Fitting a nanobody to a T9SS domain protein

The starting design is a 118-residue nanobody that sits against a patch of strands and loops on its target, using all three CDR loops and part of its framework. The target is a T9SS C-terminal target domain-containing protein from an Ignavibacteriales bacterium, possibly just one domain of it.

Target: MAEKFGKYSYRLKQIDHDGSFKYSNEIEVLIQPGKFSLEQNYPNPFNPSTKISWQSPVRSWQTLKVYDVLGNEVATLLNEEKEAGSYEVEFQSAARLPDGQVGNRQLASGVYIYRLQVYPANSEVGSFTDTKKMILLR

Starting nanobody: QVQLVESGGGLVQAGGSLRLSCAASRSDFRILPMGWYRQAPGKQRELVADISSSGSTNYADSVKGRFTIARDNAKNTAYLQMNSLKPEDTAVYYCNALAAGPEPEYLWGQGTQVTVSS

Backbone model:
């Protein structure tokens, strides 16, 4: 079972023989990931979109970028500070260009690389970097 | 090149206060989380406090309630207000920050000595 992170409230339901019931007081639990991880995208292969998921156990500055096989950056999916937690983003192979600005281009079928870089606020925790490959089949 | 410069250290009697400053050498360079670390002779360096670019703070248990970290984003400067100082706070205090760029990079200052006499 995959754990879902975040704040949860729990209470017990006591059910008597006749079907009546009573709840306990609520308790509050915070569940956070215990390690860094970058997951394989799903679906893979994909057309036209896929989800990329990752986890960080600490508050950190995080970047998630997509590259072609020549090493050219084709997208930046994340460049911001996040609290400890589990995250995901959607990557699409094509997007309309915004007026007066450069947007994502229509990508050809092929292998793409996504790279997560995590920089903890406490620099002595150490940074984390991982990469995975994904396959676009148009 | 961006450098971090600490100031405000010195000698103070127990119960006194000091205010440390850490300034980035360039105000036009984006500086992300900033923090203070300290190292006493013969001990490992330890986190004292850090502050995110949005102002969220974190403190070591040993300094909670006595030290306050703040930042001025326009000046790329972090401050550590140290109150109710104890002899065990004696250490070299180092500023640390994450600098923005194509590859984000952690930067360290040269350190400033804080000495608390009994």
């Amino acid at each position: 079972m995959a754990e879902k992170f975040g704040k949860y409230s729990y209470r017990l339901k006591q059910i008597d023989h006749d079907g009546s019931f009573k709840y306990s007081n609520e308790i509050e639990v915070l569940i956070q990931p215990g390690k860094f991880s970058l997951e394989q995208n799903y679906p893979n292969p994909f057309n036209p979109s896929t989800k990329i998921s990752w986890q960080s156990p600490v508050r950190s500055w995080q970047t998630l970028k997509v590259y072609d096989v020549l090493g050219n950056e084709v997208a930046t999916l994340l460049n911001e500070e996040k609290e400890a937690g589990s995250y995901e983003v959607e990557f699409q192979s094509a997007a309309r260009l915004p007026d007066g600005q450069v947007g994502n281009r229509q990508l050809a079928s092929g292998v793409y690389i996504y790279r997560l870089q995590v920089y903890p606020a406490n620099s002595e925790v150490g940074s984390f970097t991982d990469t995975k490959k994904m396959i676009l089949l148009r | 090149q961006v450098q971090l410069v600490e100031s405000g250290g010195g000698l103070v009697q127990a119960g006194g206060s000091l205010r440390l400053s850490c300034a980035a050498s360039r105000s036009d360079f984006r500086i992300l989380p900033m923090g203070w670390y300290r190292q006493a002779p013969g001990k490992q360096r330890e986190l004292v406090a850090d502050i995110s670019s949005s102002g969220s703070t974190n403190y070591a248990d040993s300094v909670k309630g006595r030290f306050t970290i703040a930042r001025d984003n326009a000046k790329n400067t972090a401050y550590l207000q140290m109150n109710s100082l104890k002899p065990e706070d004696t250490a070299v205090y180092y500023c640390n920050a994450l600098a923005a760029g194509p590859e984000p990079e952690y930067l360290w200052g040269q350190g400033t000595q804080v000495t608390v006499s009994s």

Residues are numbered sequentially along each chain, not by an antibody scheme. Every structure and binding change here is computed, and none is confirmed by measurement.

Two aromatic target residues, W61 and Y119, offer a broad surface for packing. The nanobody rests R30, L32 and L98 on W61, and L98, P104 and Y106 on Y119. Its framework residue Y37 meets the target's N122 to E124 stretch, while its R45, D50 and E103 form salt bridges with target E124, R59 and R115, respectively. Each mutant is built on, and compared with, the best design so far, called the template.

The first mutant is L32->K + P104->M. In the template, L32 of CDR1 leans on target W61, and P104 of CDR3 on target Y119. The pair is predicted to be roughly neutral for binding, so the template stays. K32 still touches W61 and M104 reaches both rings, but the nanobody's R30 leaves W61. Long, flexible side chains can apparently supply similar packing here.

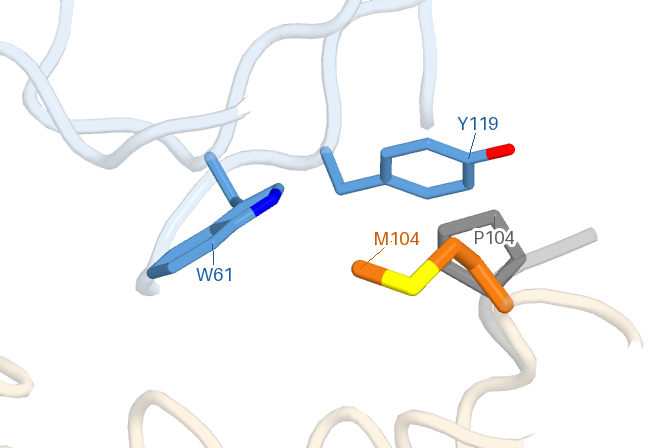
P104->M beside target W61 and Y119, with the old side chain gray, the new one orange and target residues blue. Here and below, any dashes link polar atoms that lie close in one sampled model; the text counts only contacts that most of the models share.

Next is R30->K + Y106->T. CDR1's R30 lies on target W61, while CDR3's Y106 packs against target Y119 and S123 and hydrogen-bonds to the backbone of P120. Predicted binding after the change: greatly reduced. The model cannot place this mutant reliably. Threonine is probably too short to do the tyrosine's job, though the lysine may share the blame.

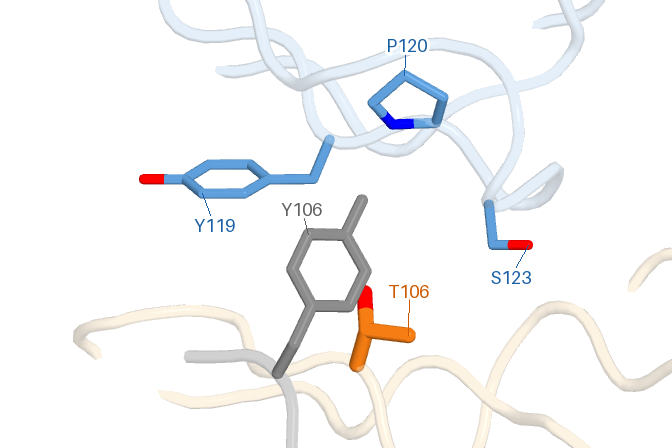
Y106->T with target Y119, P120 and S123.

P33->R + Y106->T combines the same tyrosine replacement with a change to the CDR1 proline that sits against target A121. In the model, this makes the nanobody less sticky toward the target. No dependable pose emerges. Either losing the ring or fitting a long, charged arginine into a proline's space could be responsible.

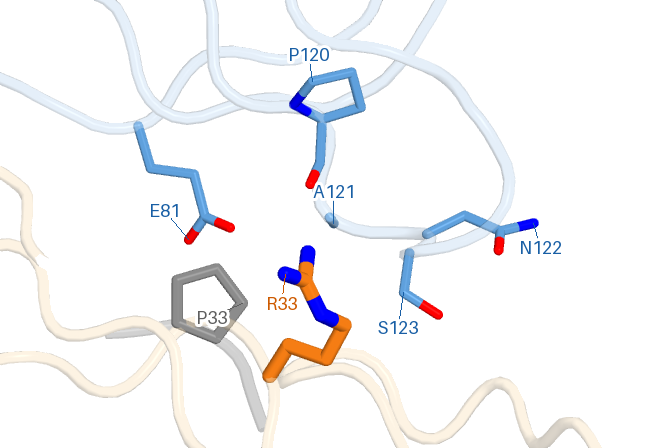
P33->R with target E81, P120, A121, N122 and S123.

P33->A alters that contact with target A121 on its own. The mutant is predicted to perform worse than the template. Its placement is uncertain, but the cost can be assigned to position 33. Proline both packs and restricts the backbone, and alanine may fall short in either role.

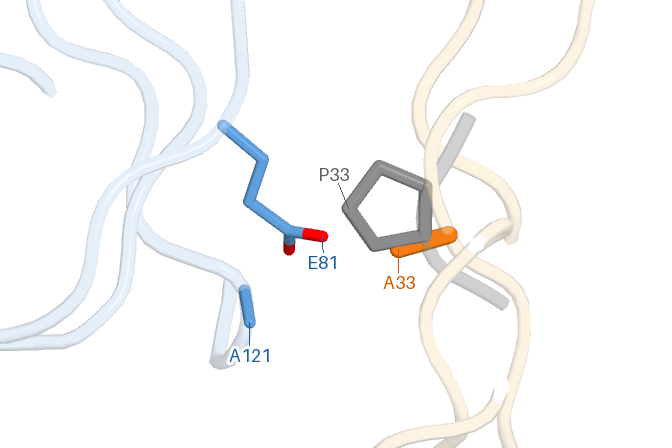
P33->A, laid onto the template's pose, near target E81 and A121.

D50->T + S52->R changes the CDR2 residues around target R59, which forms a salt bridge with D50 and touches S52. Computed affinity stands about level with the template's, and the pair is not kept. T50 only grazes target A121, R52 puts a positive charge beside R59, and the nanobody's S56 loses its backbone hydrogen bond to R59. A new salt bridge from its E103 to target K65 may offset these costs.

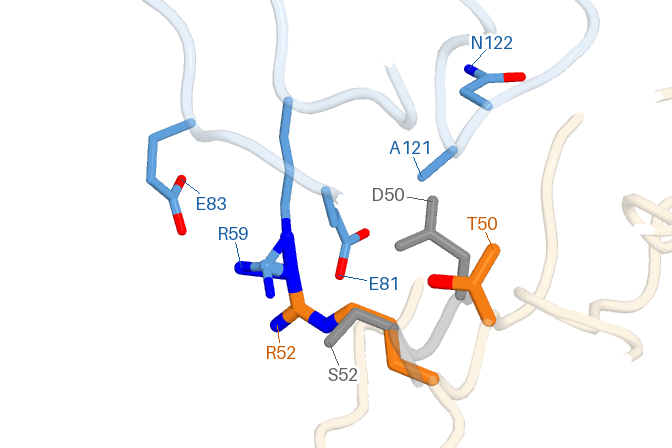
D50->T + S52->R with target R59, E81, E83, A121 and N122.

L32->S + Y106->L replaces the leucine on target W61 and the tyrosine that meets target Y119, P120 and S123. The combination is expected to be highly detrimental to binding. There is no trustworthy structure to read. Leucine keeps position 106 hydrophobic but has neither a flat ring nor a hydroxyl, which may matter alongside the change at 32.

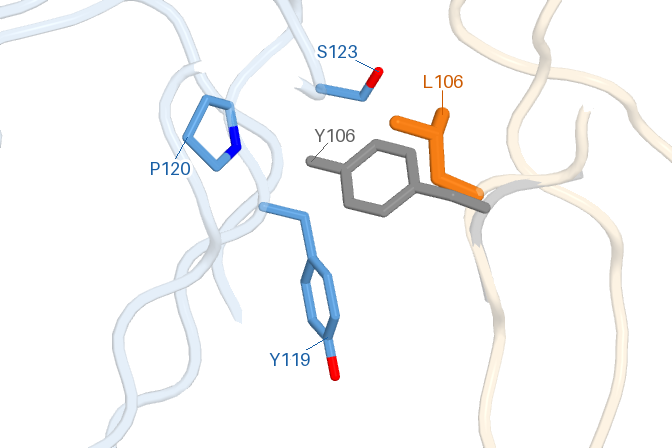
Y106->L from the L32->S + Y106->L mutant, laid onto the template's pose, with target Y119, P120 and S123.

S56->R + Y106->L pairs that leucine with a mutation in CDR2, where the backbone of S56 hydrogen-bonds to target R59. Modelled binding after these mutations: sharply reduced. Again the nanobody finds no convincing position. Replacing Y106 has now gone badly with several different partners, which points to the tyrosine as the common cause.

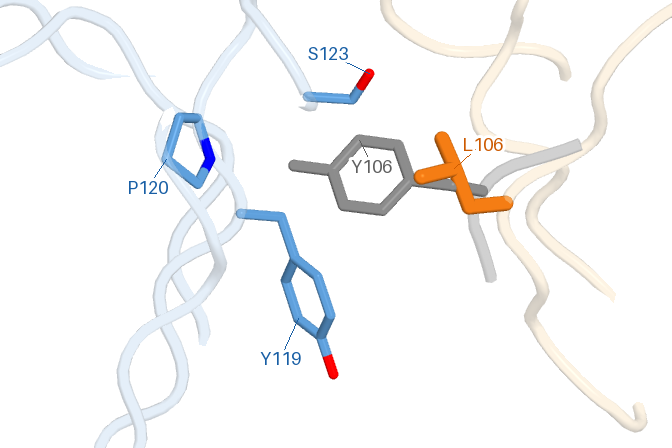
Y106->L from the S56->R + Y106->L mutant, laid onto the template's pose, with target Y119, P120 and S123.

E103->D + P104->V alters neighbors in CDR3. E103 forms a salt bridge with target R115 and a hydrogen bond with Q117, and P104 rests on target Y119. The mutations leave the nanobody less sticky in the prediction, with its pose unresolved. Aspartate keeps the charge but shortens the reach, and valine frees a backbone that proline constrained. Either could unsettle the loop.

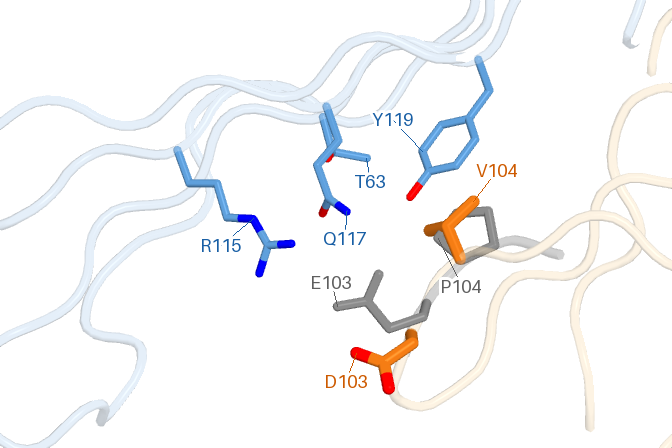
E103->D + P104->V with target T63, R115, Q117 and Y119.

P104->M + Y106->F changes two residues lying on target Y119, including the one bonded to the backbone of target P120. This mutant is predicted to perform far worse than the template, and its contacts cannot be read with confidence. M104 was tolerated alongside K32, so suspicion falls on F106. Phenylalanine lacks only tyrosine's hydroxyl, suggesting that the hydrogen bond matters and a ring alone is not enough.

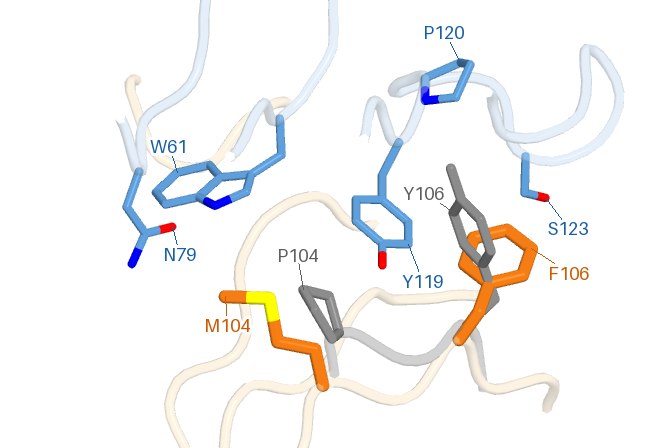
P104->M + Y106->F, laid onto the template's pose, with target W61, N79, Y119, P120 and S123.

S56->R + L98->I changes the serine whose backbone bonds to target R59 and the CDR3 leucine that touches target W61 and Y119. Predicted affinity stands above the template's, and this mutant becomes the template.

R56 forms a salt bridge with target E83, despite lying near the like-charged R59, and I98 keeps contact with both rings. Elsewhere in CDR3, A100 now meets target W61, the G101 backbone bonds to target N79, and E103 pairs with target K65. In CDR1, R30 and L32 leave target W61, and P33 leaves target A121. The gain could come from the new charge pair, from isoleucine's different branching reseating CDR3, or from both.

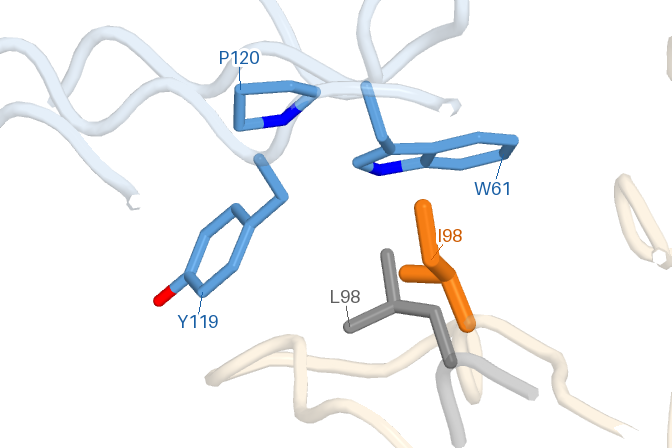
L98->I with target W61, Y119 and P120.

P33->L + A100->L enlarges two compact residues. In the new template, P33 sits against target E81 and A100 against target W61. The pair is predicted to be strongly detrimental to binding. With no reliable pose, crowding is only a guess. Since the small alanine also fared poorly at 33, losing the proline itself may be part of the problem.

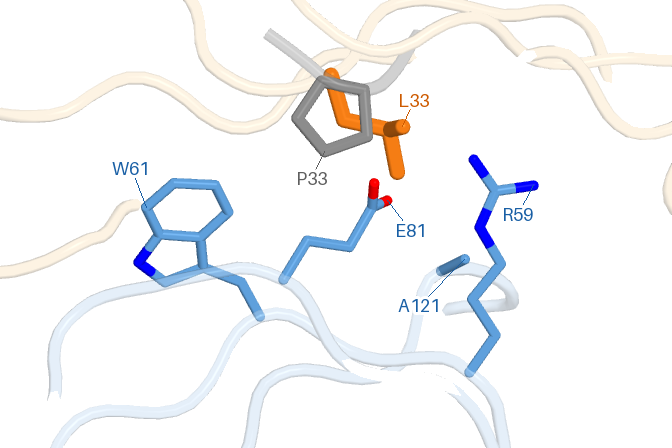
P33->L with target R59, W61, E81 and A121.

N58->D adds a negative charge at a CDR2 position that has no consistent contact with the target. Predicted binding afterward: essentially unchanged, so the template keeps N58. The aspartate finds no lasting partner either, which probably explains its lack of effect.

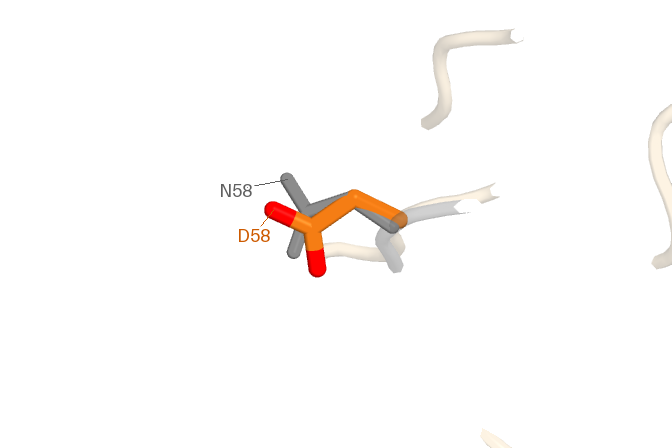
N58->D, with no target residue close enough to be drawn.

L32->G removes a CDR1 side chain that no longer makes steady contact with the target. In the model, it renders the nanobody much stickier, and it joins the template. G32 itself only brushes target W61 and E81. However, the nanobody's R30 returns to W61 and its P33 settles against target R59 and A121, while its P104 loses a backbone hydrogen bond to target Y119. Less bulk, or glycine's backbone freedom, likely lets the neighboring residues fit better.

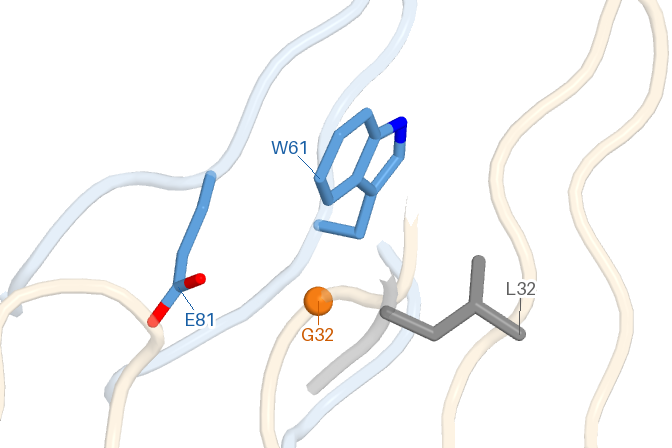
L32->G with target W61 and E81.

G101->T adds a branched side chain where the CDR3 backbone hydrogen-bonds to target N79. The mutant's computed performance is on par with the template's, and it is not kept. T101 has no stable contact, the nanobody's P102 loses a backbone bond to target K65, and its R56 approaches the like-charged target K7. In return, its R30 bonds to the target's N79 backbone and its Y106 packs against target P120. These shifts appear to cancel.

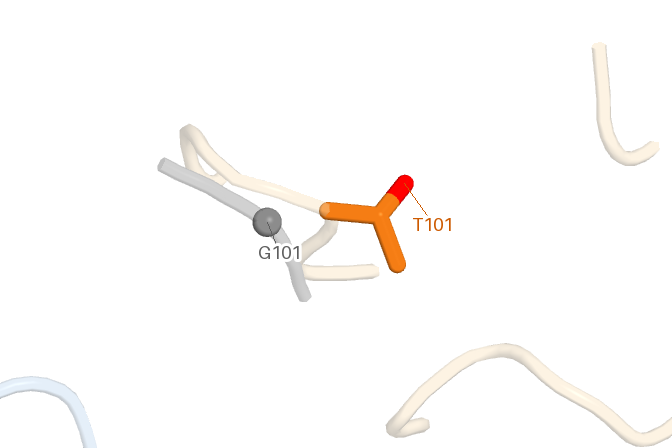
G101->T, with no target residue near enough to be shown.

N58->D + A99->L revisits position 58, which now lightly touches target R59, and enlarges a CDR3 alanine with no regular target contact. Expected affinity stands above the template's, and both mutations are carried forward. D58 forms a salt bridge with R59, although the nanobody's R56 loses a backbone bond to that residue. L99 still has no steady target contact.

The salt bridge is the visible explanation, and L32->G may have brought a previously idle position within reach of R59. An indirect contribution from L99 cannot be excluded.

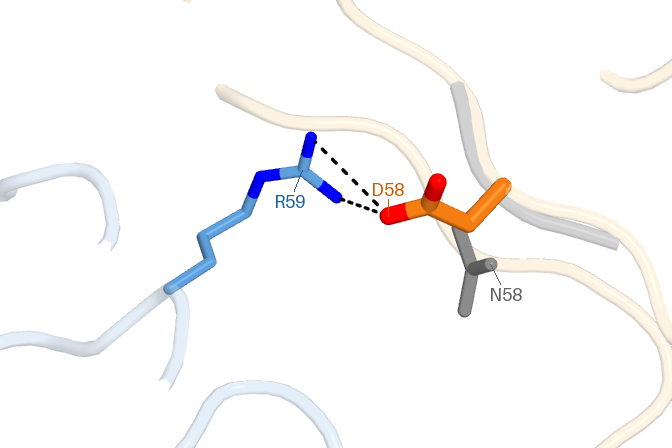
N58->D with target R59.

N96->F + I98->F puts two aromatic rings into CDR3. N96 only skims target A121 and S123, while I98 lies on target W61 and Y119. The pair is predicted to be very detrimental to binding, and the template stays. F96 packs against A121 and F98 still meets both rings. But the nanobody's P33 shifts from target R59 and A121 to W61, and its G101 loses the bond to target N79. Its R56 and Y106 gain hydrogen bonds to target R59 and Y119, so the contacts do not fully explain the drop. The added bulk may push the loops out of their better fit.

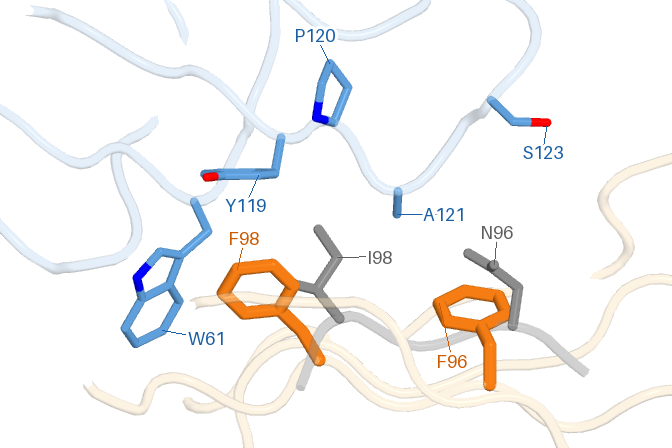
N96->F + I98->F with target W61, Y119, P120, A121 and S123.

The best design overall carries L32->G + S56->R + N58->D + L98->I + A99->L. It is predicted to bind far better than the starting nanobody, and its interface is modelled with confidence.

Final nanobody: QVQLVESGGGLVQAGGSLRLSCAASRSDFRIGPMGWYRQAPGKQRELVADISSSGRTDYADSVKGRFTIARDNAKNTAYLQMNSLKPEDTAVYYCNAILAGPEPEYLWGQGTQVTVSS

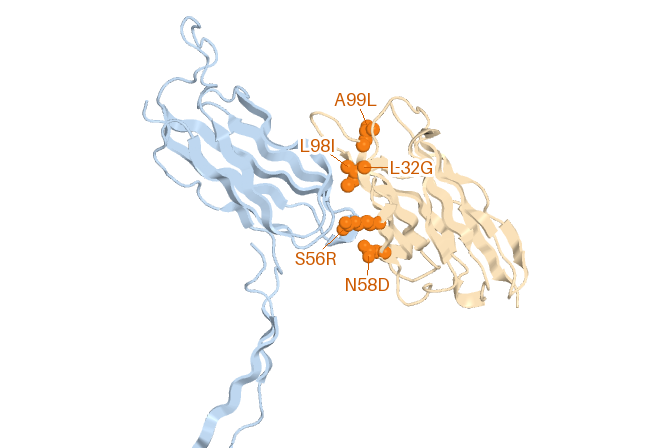
The final complex, with the target pale blue, the nanobody pale orange and side chains that differ from the start as orange spheres.

Against this target, the predictions favor covering W61 and Y119 with compact nonpolar side chains, here the nanobody's I98, A100 and P104, with R30 also lying on W61. They favor tyrosine at nanobody position 106, where it can both pack on target Y119 and bond to the P120 backbone. In CDR1, they favor proline at 33 and, once CDR3 has reseated, glycine at 32.

Around that center, the favored design supplies polar partners. Its acidic D50 and D58 pair with target R59, and its E103 with target K65. Its S53 hydrogen-bonds to target E81, its Y37 to the target backbone at A121 and S123, and its backbone at 101 and 102 to target N79 and K65. Some of these outer contacts can be traded with little predicted cost. The nanobody changes to avoid are replacing Y106 or P33, altering E103 and P104 together, and probably adding bulky side chains at 96, 98 or 100.